The target is Recombination protein: MHTETKHTKIPARVMAAVALRDSVNGPATCIICGAPGGPWCHVVRRSQGGRGDTERNIVTLCYECHYAFDEGLFMERLKPLGFECQQDVVDSVEEYIKGSYPDWTRESVTYHKWGDFSR

The starting minibinder is: MPNYTPKEAHKEIQKKMIFIVQNPELVSTPESAKKEAIELLELARSALTKEQIKKALKEIEEQIEENRESGNGLRAVYKVYRYIRRLEREN

Predicted starting complex, target first:
Amino acid sequence: MHTETKHTKIPARVMAAVALRDSVNGPATCIICGAPGGPWCHVVRRSQGGRGDTERNIVTLCYECHYAFDEGLFMERLKPLGFECQQDVVDSVEEYIKGSYPDWTRESVTYHKWGDFSR
Amino acid sequence: MPNYTPKEAHKEIQKKMIFIVQNPELVSTPESAKKEAIELLELARSALTKEQIKKALKEIEEQIEENRESGNGLRAVYKVYRYIRRLEREN
Repeated sequence: MHTETKHTKIPARVMAAVALRDSVNGPATCIICGAPGGPWCHVVRRSQGGRGDTERNIVTLCYECHYAFDEGLFMERLKPLGFECQQDVVDSVEEYIKGSYPDWTRESVTYHKWGDFSR
Repeated sequence: MPNYTPKEAHKEIQKKMIFIVQNPELVSTPESAKKEAIELLELARSALTKEQIKKALKEIEEQIEENRESGNGLRAVYKVYRYIRRLEREN
């Protein structure tokens, strides 16, 4: 696919690491609601320079939670869990990722222009 | 309760919370919701300091009370779970 680049494509190694991290007793499930199966979600969006080559920027979300995270859609199904707005979903995903990787920051998983940051 | 490393504790509380989401009758009363919230905290104890455990116990009481009128035990317990996750990442 000539529209994808290596930094937006998720390597098989990363997909395997995400599946292992996000599984409870079988295949990976949505880290918010536990629904079986789900697409991979960039924590920092690809449009914002989010890396696809590290499991630190990828989480398993079901279709509805993915849209809740990205667009604030389907929030009604999440209100029984205490999610009142999109930001609550975003915060929960970051809480999960920071719990897995205590040194995690948005910058650590974002591509930067050369010379912008030295970390 | 097994002695988990912090990383194992992080995964064990996720397992329990997902189980509660899938079996919400487990938290249908204030008493059962409090019990399940305390069990979440016990699973996480190896990843938290003593001060954080005190904060989490206070949060459990607050969330049970906050959701008493609505009767939504699942909401209460899930918010405790998120609070524990926030404490976890401070370490």

All structures and outcomes here are computed predictions rather than measurements, and real binding may differ.

The first round swaps K15 in the binder's helix 1, which only grazes the target's V24, for aspartate. If we introduce K15D, we can expect much looser binding. The variant cannot be placed reliably on the target. So faint a contact hardly explains the loss, but a negative charge may be unwelcome beside this target loop.

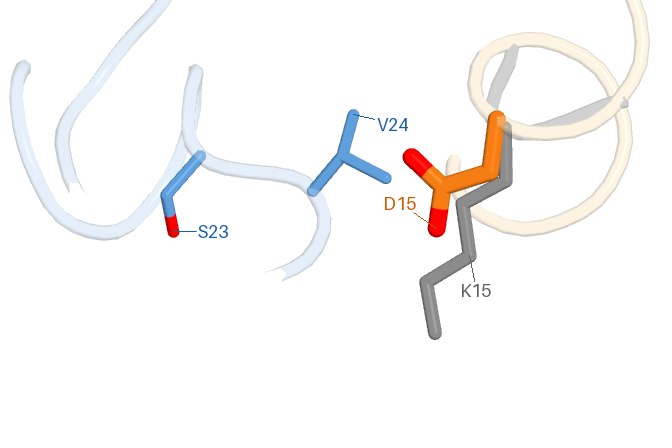
K15D laid onto the earlier design's pose, with the old side chain gray, the new one orange, and target S23 and V24 blue. These views use one predicted model apiece and draw its polar contacts as dashes; the description keeps to bonds found in a majority of the models.

R82G removes a helix 5 side chain that rests against the target's F83 and S92, hydrogen-bonds to its D88 backbone and forms a salt bridge with its E95. For this binder, the swap is predicted to hinder binding. No dependable pose emerges. Glycine can supply none of those side-chain interactions, and its flexibility may also weaken the helix.

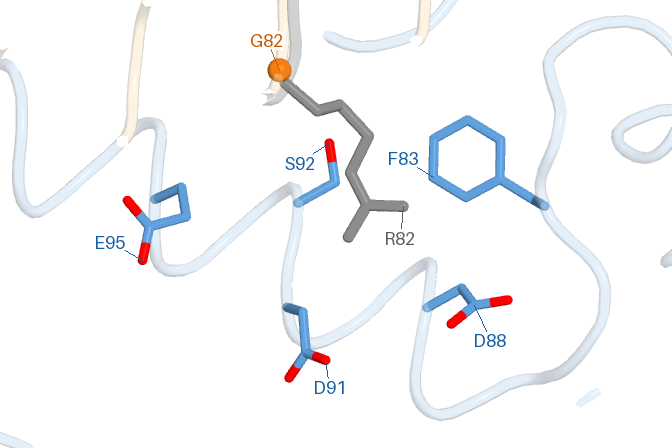
R82G with target F83, D88, D91, S92 and E95.

In helix 1, I18S replaces an isoleucine lying against the target's loop residues C33 and G34. With I18S installed, the design is expected to prove a far inferior binder. Its position on the target becomes uncertain, plausibly because a small, polar serine cannot cover the loop as a branched hydrocarbon does.

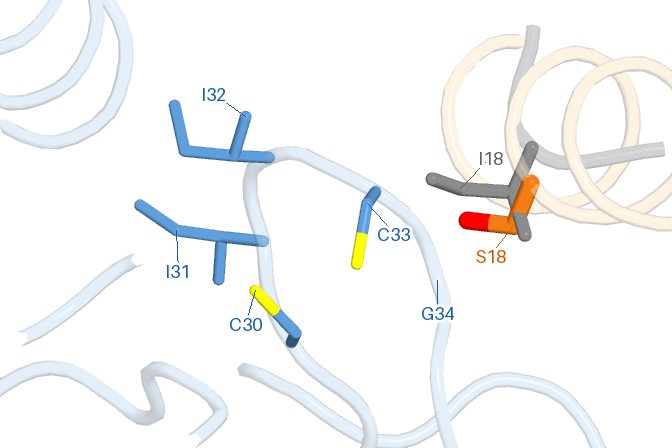
I18S beside target residues C30 through G34.

K15Y returns to the binder lysine that brushes the target's V24. The prediction places this swap about level with the incumbent, still the starting design, so it is not kept. The tyrosine leans on V24 and hydrogen-bonds to the target's S23 backbone. Binder Q14 gains a hydrogen bond to the backbone of target I31, while binder K11 loses its bond to target R21. Extra contacts need not add up to an advantage.

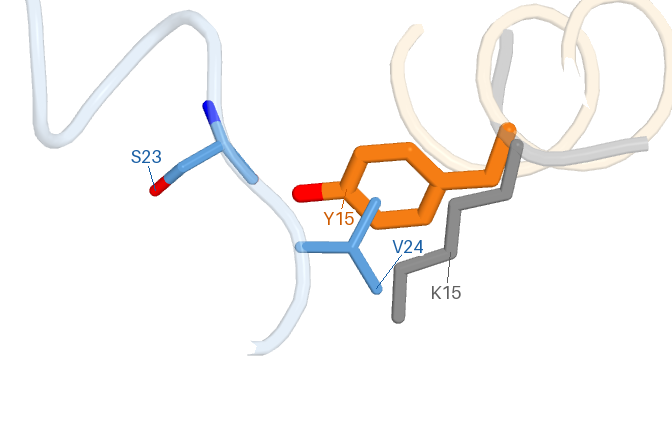
K15Y with target S23 and V24.

Q14F puts an aromatic ring in place of a helix 1 glutamine that touches the target's Y96. If we introduce it, what we see in the model is much tighter binding. The phenylalanine keeps the Y96 contact and also reaches the target's D22 and I31, probably burying nonpolar surface that the polar glutamine leaves poorly covered. This design becomes the incumbent, and F14 is carried forward.

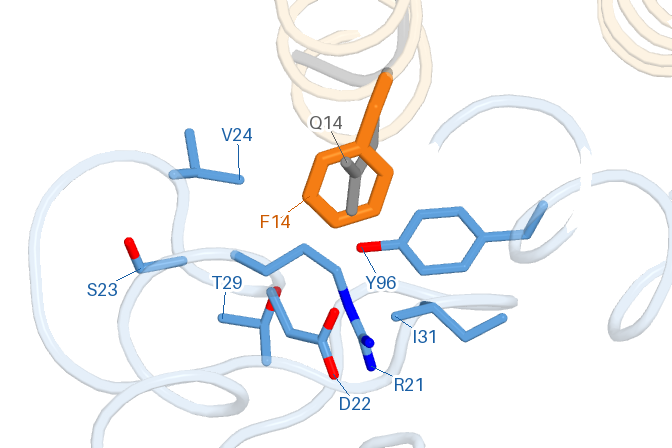
Q14F among target residues including D22, I31 and Y96.

R82K keeps the positive charge of the binder arginine that engages the target's F83, D88, S92 and E95. The swap greatly hinders predicted binding. Lysine still touches F83 and finds the backbone of target G82, but gives up the rest, including the salt bridge. Binder R85 and R86 also stop packing against E95, although binder R75 gains contact with target P80. Taken with R82G, this suggests that the site needs arginine's reach and broad hydrogen-bonding tip, beyond charge alone.

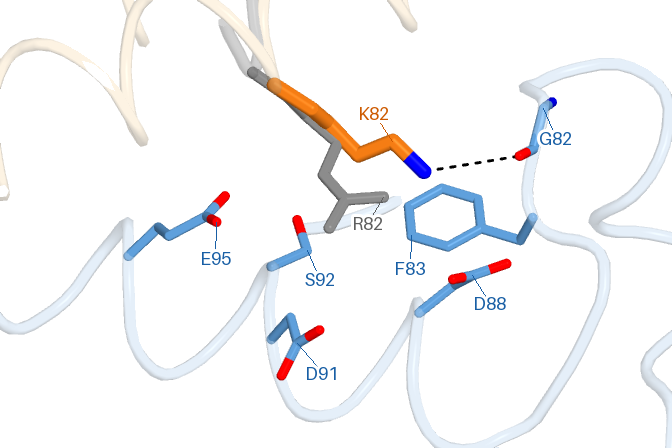
R82K with target G82, F83, D88, D91, S92 and E95.

K11M changes a helix 1 lysine that hydrogen-bonds to the target backbone at L20, R21 and S23. With methionine installed, the model gives a roughly equivalent binder, and K11 stays. The hydrogen bonds give way to packing against R21. They may be worth little on balance, since polar groups must shed water to form them.

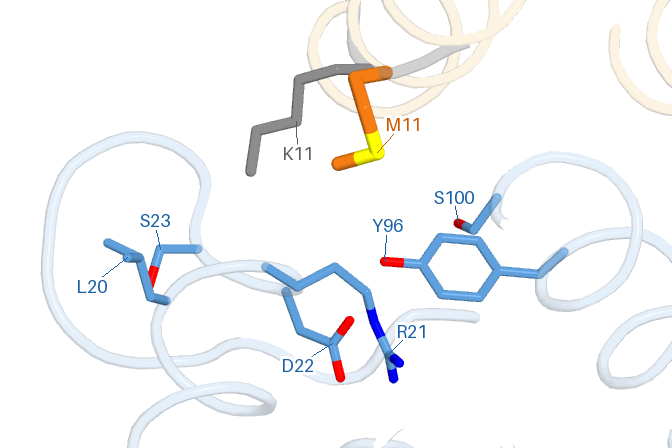
K11M with target L20 through S23, Y96 and S100.

R86Q neutralizes a helix 5 arginine that lies against the target's E95 and forms a salt bridge with it. The computed result falls below the incumbent. Glutamine still touches E95 and hydrogen-bonds to it, so the likely cost is the lost attraction between opposite charges.

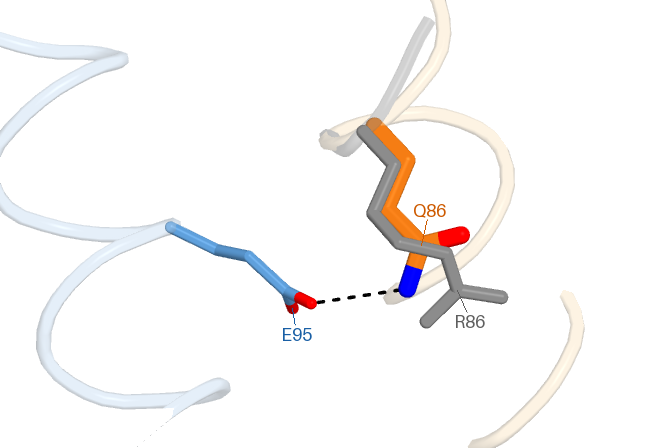
R86Q next to target E95.

I18K places a charge at the binder position that, in the incumbent, sits against the target's V24 and G34. If we introduce it, the prediction is far looser binding. Lysine keeps the G34 contact and hydrogen-bonds to the target's T29 side chain and its D22 and T29 backbone. Meanwhile binder R82 and R85 lose their packing against target F83 and E95, respectively. Serine and lysine both fare badly here, which points to a need for nonpolar packing that hydrogen bonds do not satisfy.

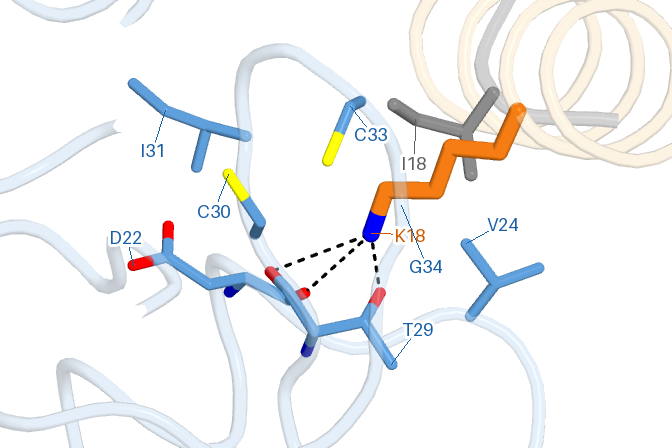
I18K among target residues including D22, V24, T29 and G34.

V21W greatly enlarges a helix 1 residue tucked against the target's C33 and L81. For this binder, the swap is expected to hinder binding severely. The model finds no trustworthy arrangement, most likely because tryptophan's double ring overfills a space suited to valine.

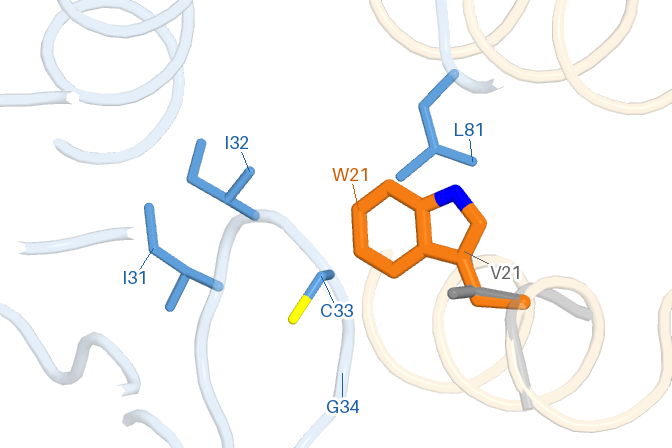
V21W with target I31 through G34 and L81.

L74F alters the helix 5 leucine that also meets the target's L81. With L74F installed, the design is modelled as a much poorer binder. Its pose is unreliable, so we can only infer that a larger, flat ring fits this spot less well than leucine. The benefit of phenylalanine at binder position 14 does not transfer to every nonpolar contact.

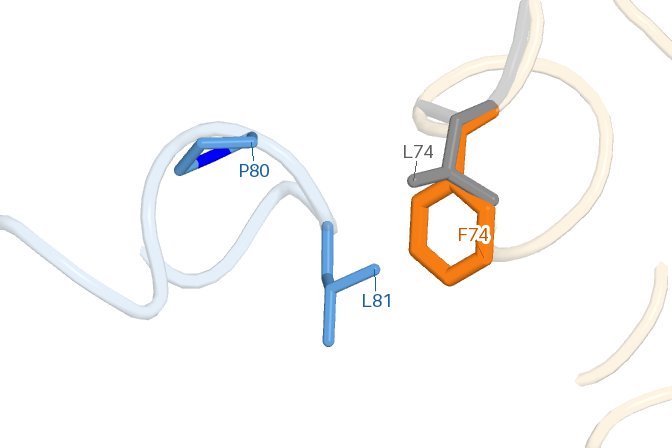
L74F laid onto the earlier design's pose, beside target P80 and L81.

R75M replaces a helix 5 arginine that touches the target's G82, forms a salt bridge with its E84 and shares a backbone-to-backbone hydrogen bond with its P80. The calculation places the swap far below the incumbent, with no settled pose. Methionine is long and flexible but uncharged, which implicates the loss of arginine's charged tip.

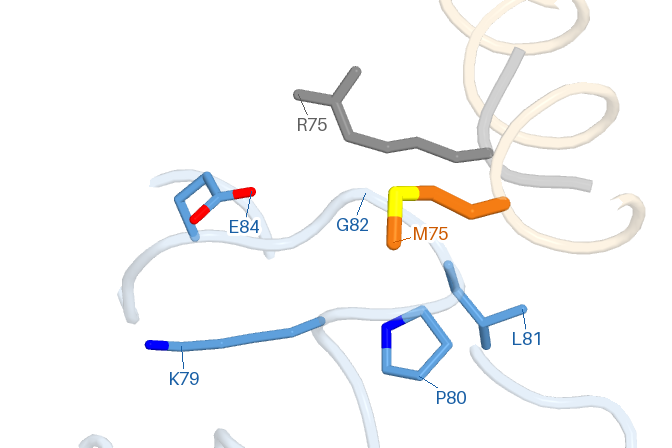
R75M with target K79 through G82 and E84.

R75D reverses the charge of that same binder arginine, the partner of target E84. If we introduce it, we should expect much weaker binding. Again the complex is poorly defined. Aspartate is short and could repel E84, and both swaps are consistent with a preference for a long, positive side chain.

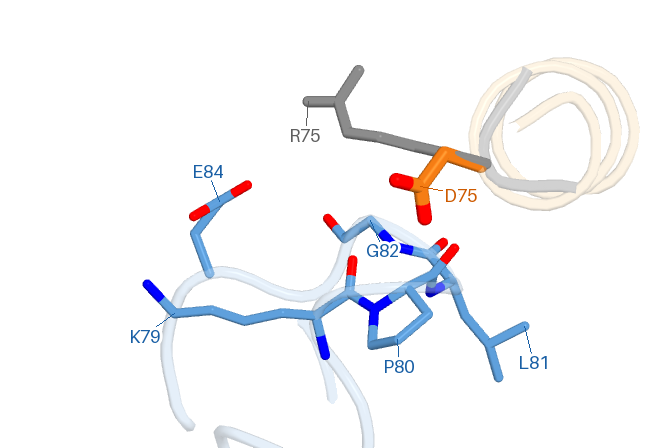
R75D laid onto the earlier design's pose, near target K79 through G82 and E84.

E88L changes a helix 5 glutamate that has no consistent contact with the target. For this binder, the swap helps predicted binding. Leucine makes no lasting contact either, but nearby binder R85 gains a salt bridge with target E95 and hydrogen bonds to the side chain and backbone of target S92, while binder R82 leaves target F83. The effect seems indirect: removing a negative charge one helical turn away may free R85 to face the target. L88 joins F14 in the new incumbent.

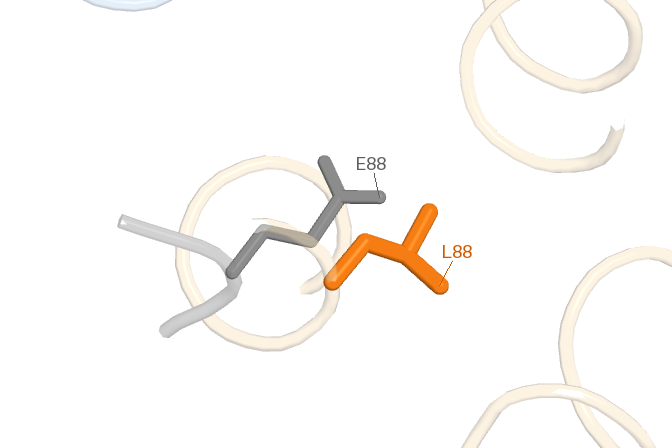
E88L, with no target residue close enough to be drawn.

H10S shortens a helix 1 histidine that nestles against the target's Y96 and G99 and hydrogen-bonds to the Y96 backbone. With H10S installed, the design is predicted to be an inferior binder. Serine merely skims G99. Binder R85 picks up a bond to the Y96 backbone but loses its bonds to target S92 and its packing against target E95. Serine is probably too short to stand in for the ring.

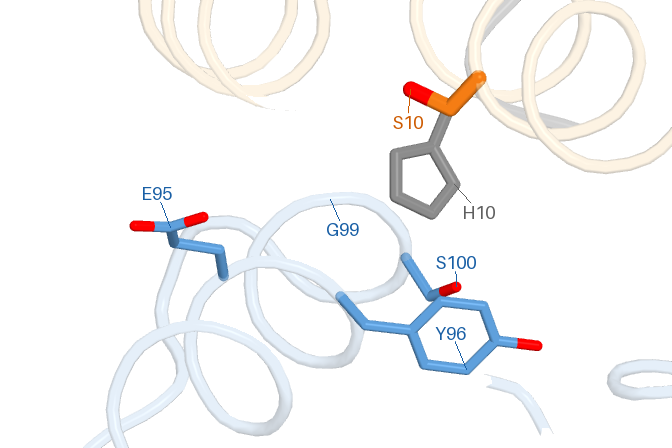
H10S with target E95, Y96, G99 and S100.

K11R keeps the charge of the binder lysine that bonds to the target backbone at L20, R21 and S23. Modelling places it about level with the incumbent, which stands. Arginine retains the bonds to R21 and S23 but not L20. As with methionine, the exact hydrogen-bond pattern appears to matter little here.

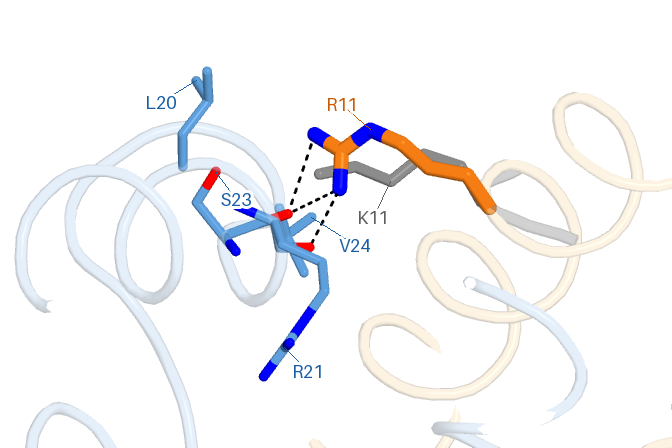
K11R with target L20, R21, S23 and V24.

R89L removes the charge from a helix 5 arginine resting against the target's K98, itself positive. If we introduce it, predicted binding holds about steady, and the swap is not kept. Leucine touches both E95 and K98 of the target. Binder K7 gains contact with target S100, and binder R82 regains target F83, but binder K11 and R85 lose target S23 and Y96, respectively. These shifts may cancel out.

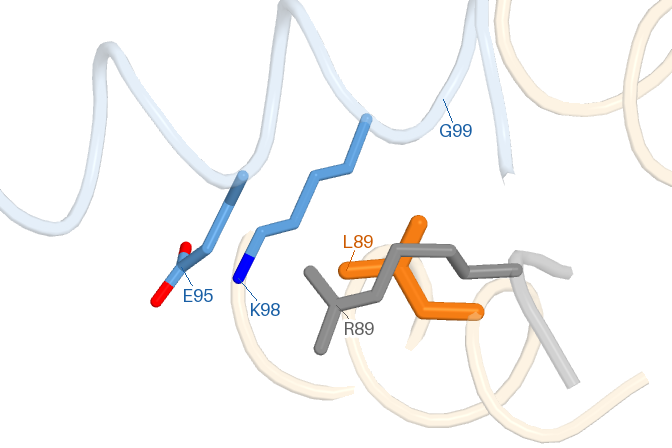
R89L with target E95, K98 and G99.

The best design of the series carries Q14F and E88L, has a confidently modelled interface, and is predicted to bind far better than the start: MPNYTPKEAHKEIFKKMIFIVQNPELVSTPESAKKEAIELLELARSALTKEQIKKALKEIEEQIEENRESGNGLRAVYKVYRYIRRLLREN

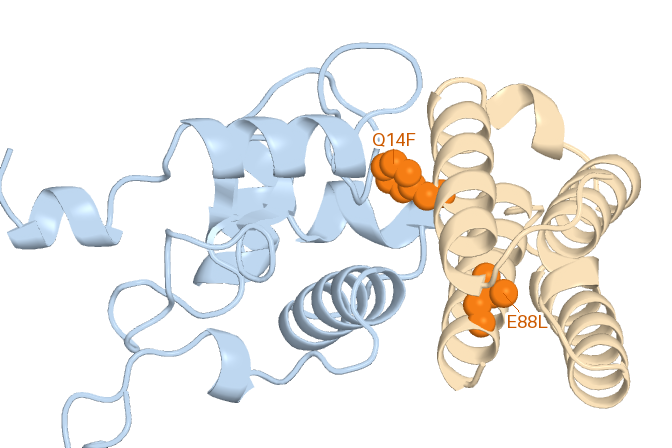
The final complex, with the target pale blue, the binder pale orange, and the side chains from Q14F and E88L as orange spheres.

The predictions favor a binder that combines well-fitted nonpolar contacts with positive charge toward the target's acidic residues. On binder helix 1, that means phenylalanine at 14 against target D22, I31 and Y96, a nonpolar side chain such as isoleucine at 18 over target V24 and G34, a compact valine at 21, and histidine at 10 beside target Y96 and G99. On helix 5, it means leucine at 74 against target L81, arginine at 75 by the target's P80 to E84 stretch, and arginines at 82, 85 and 86 around target E95, apparently helped by leucine in place of glutamate at binder position 88. Binder Q22, N72 and Y78 also bond to the target backbone, though they, like R85, are never varied.

Binder positions 11 and 89 tolerate the swaps tried, and 15 accepts tyrosine. The predictions argue against aspartate at 15, polar or charged residues at 18, bulky rings at 21 and 74, a small side chain at 10, and giving up arginine at 75, 82 or 86, even for lysine at 82.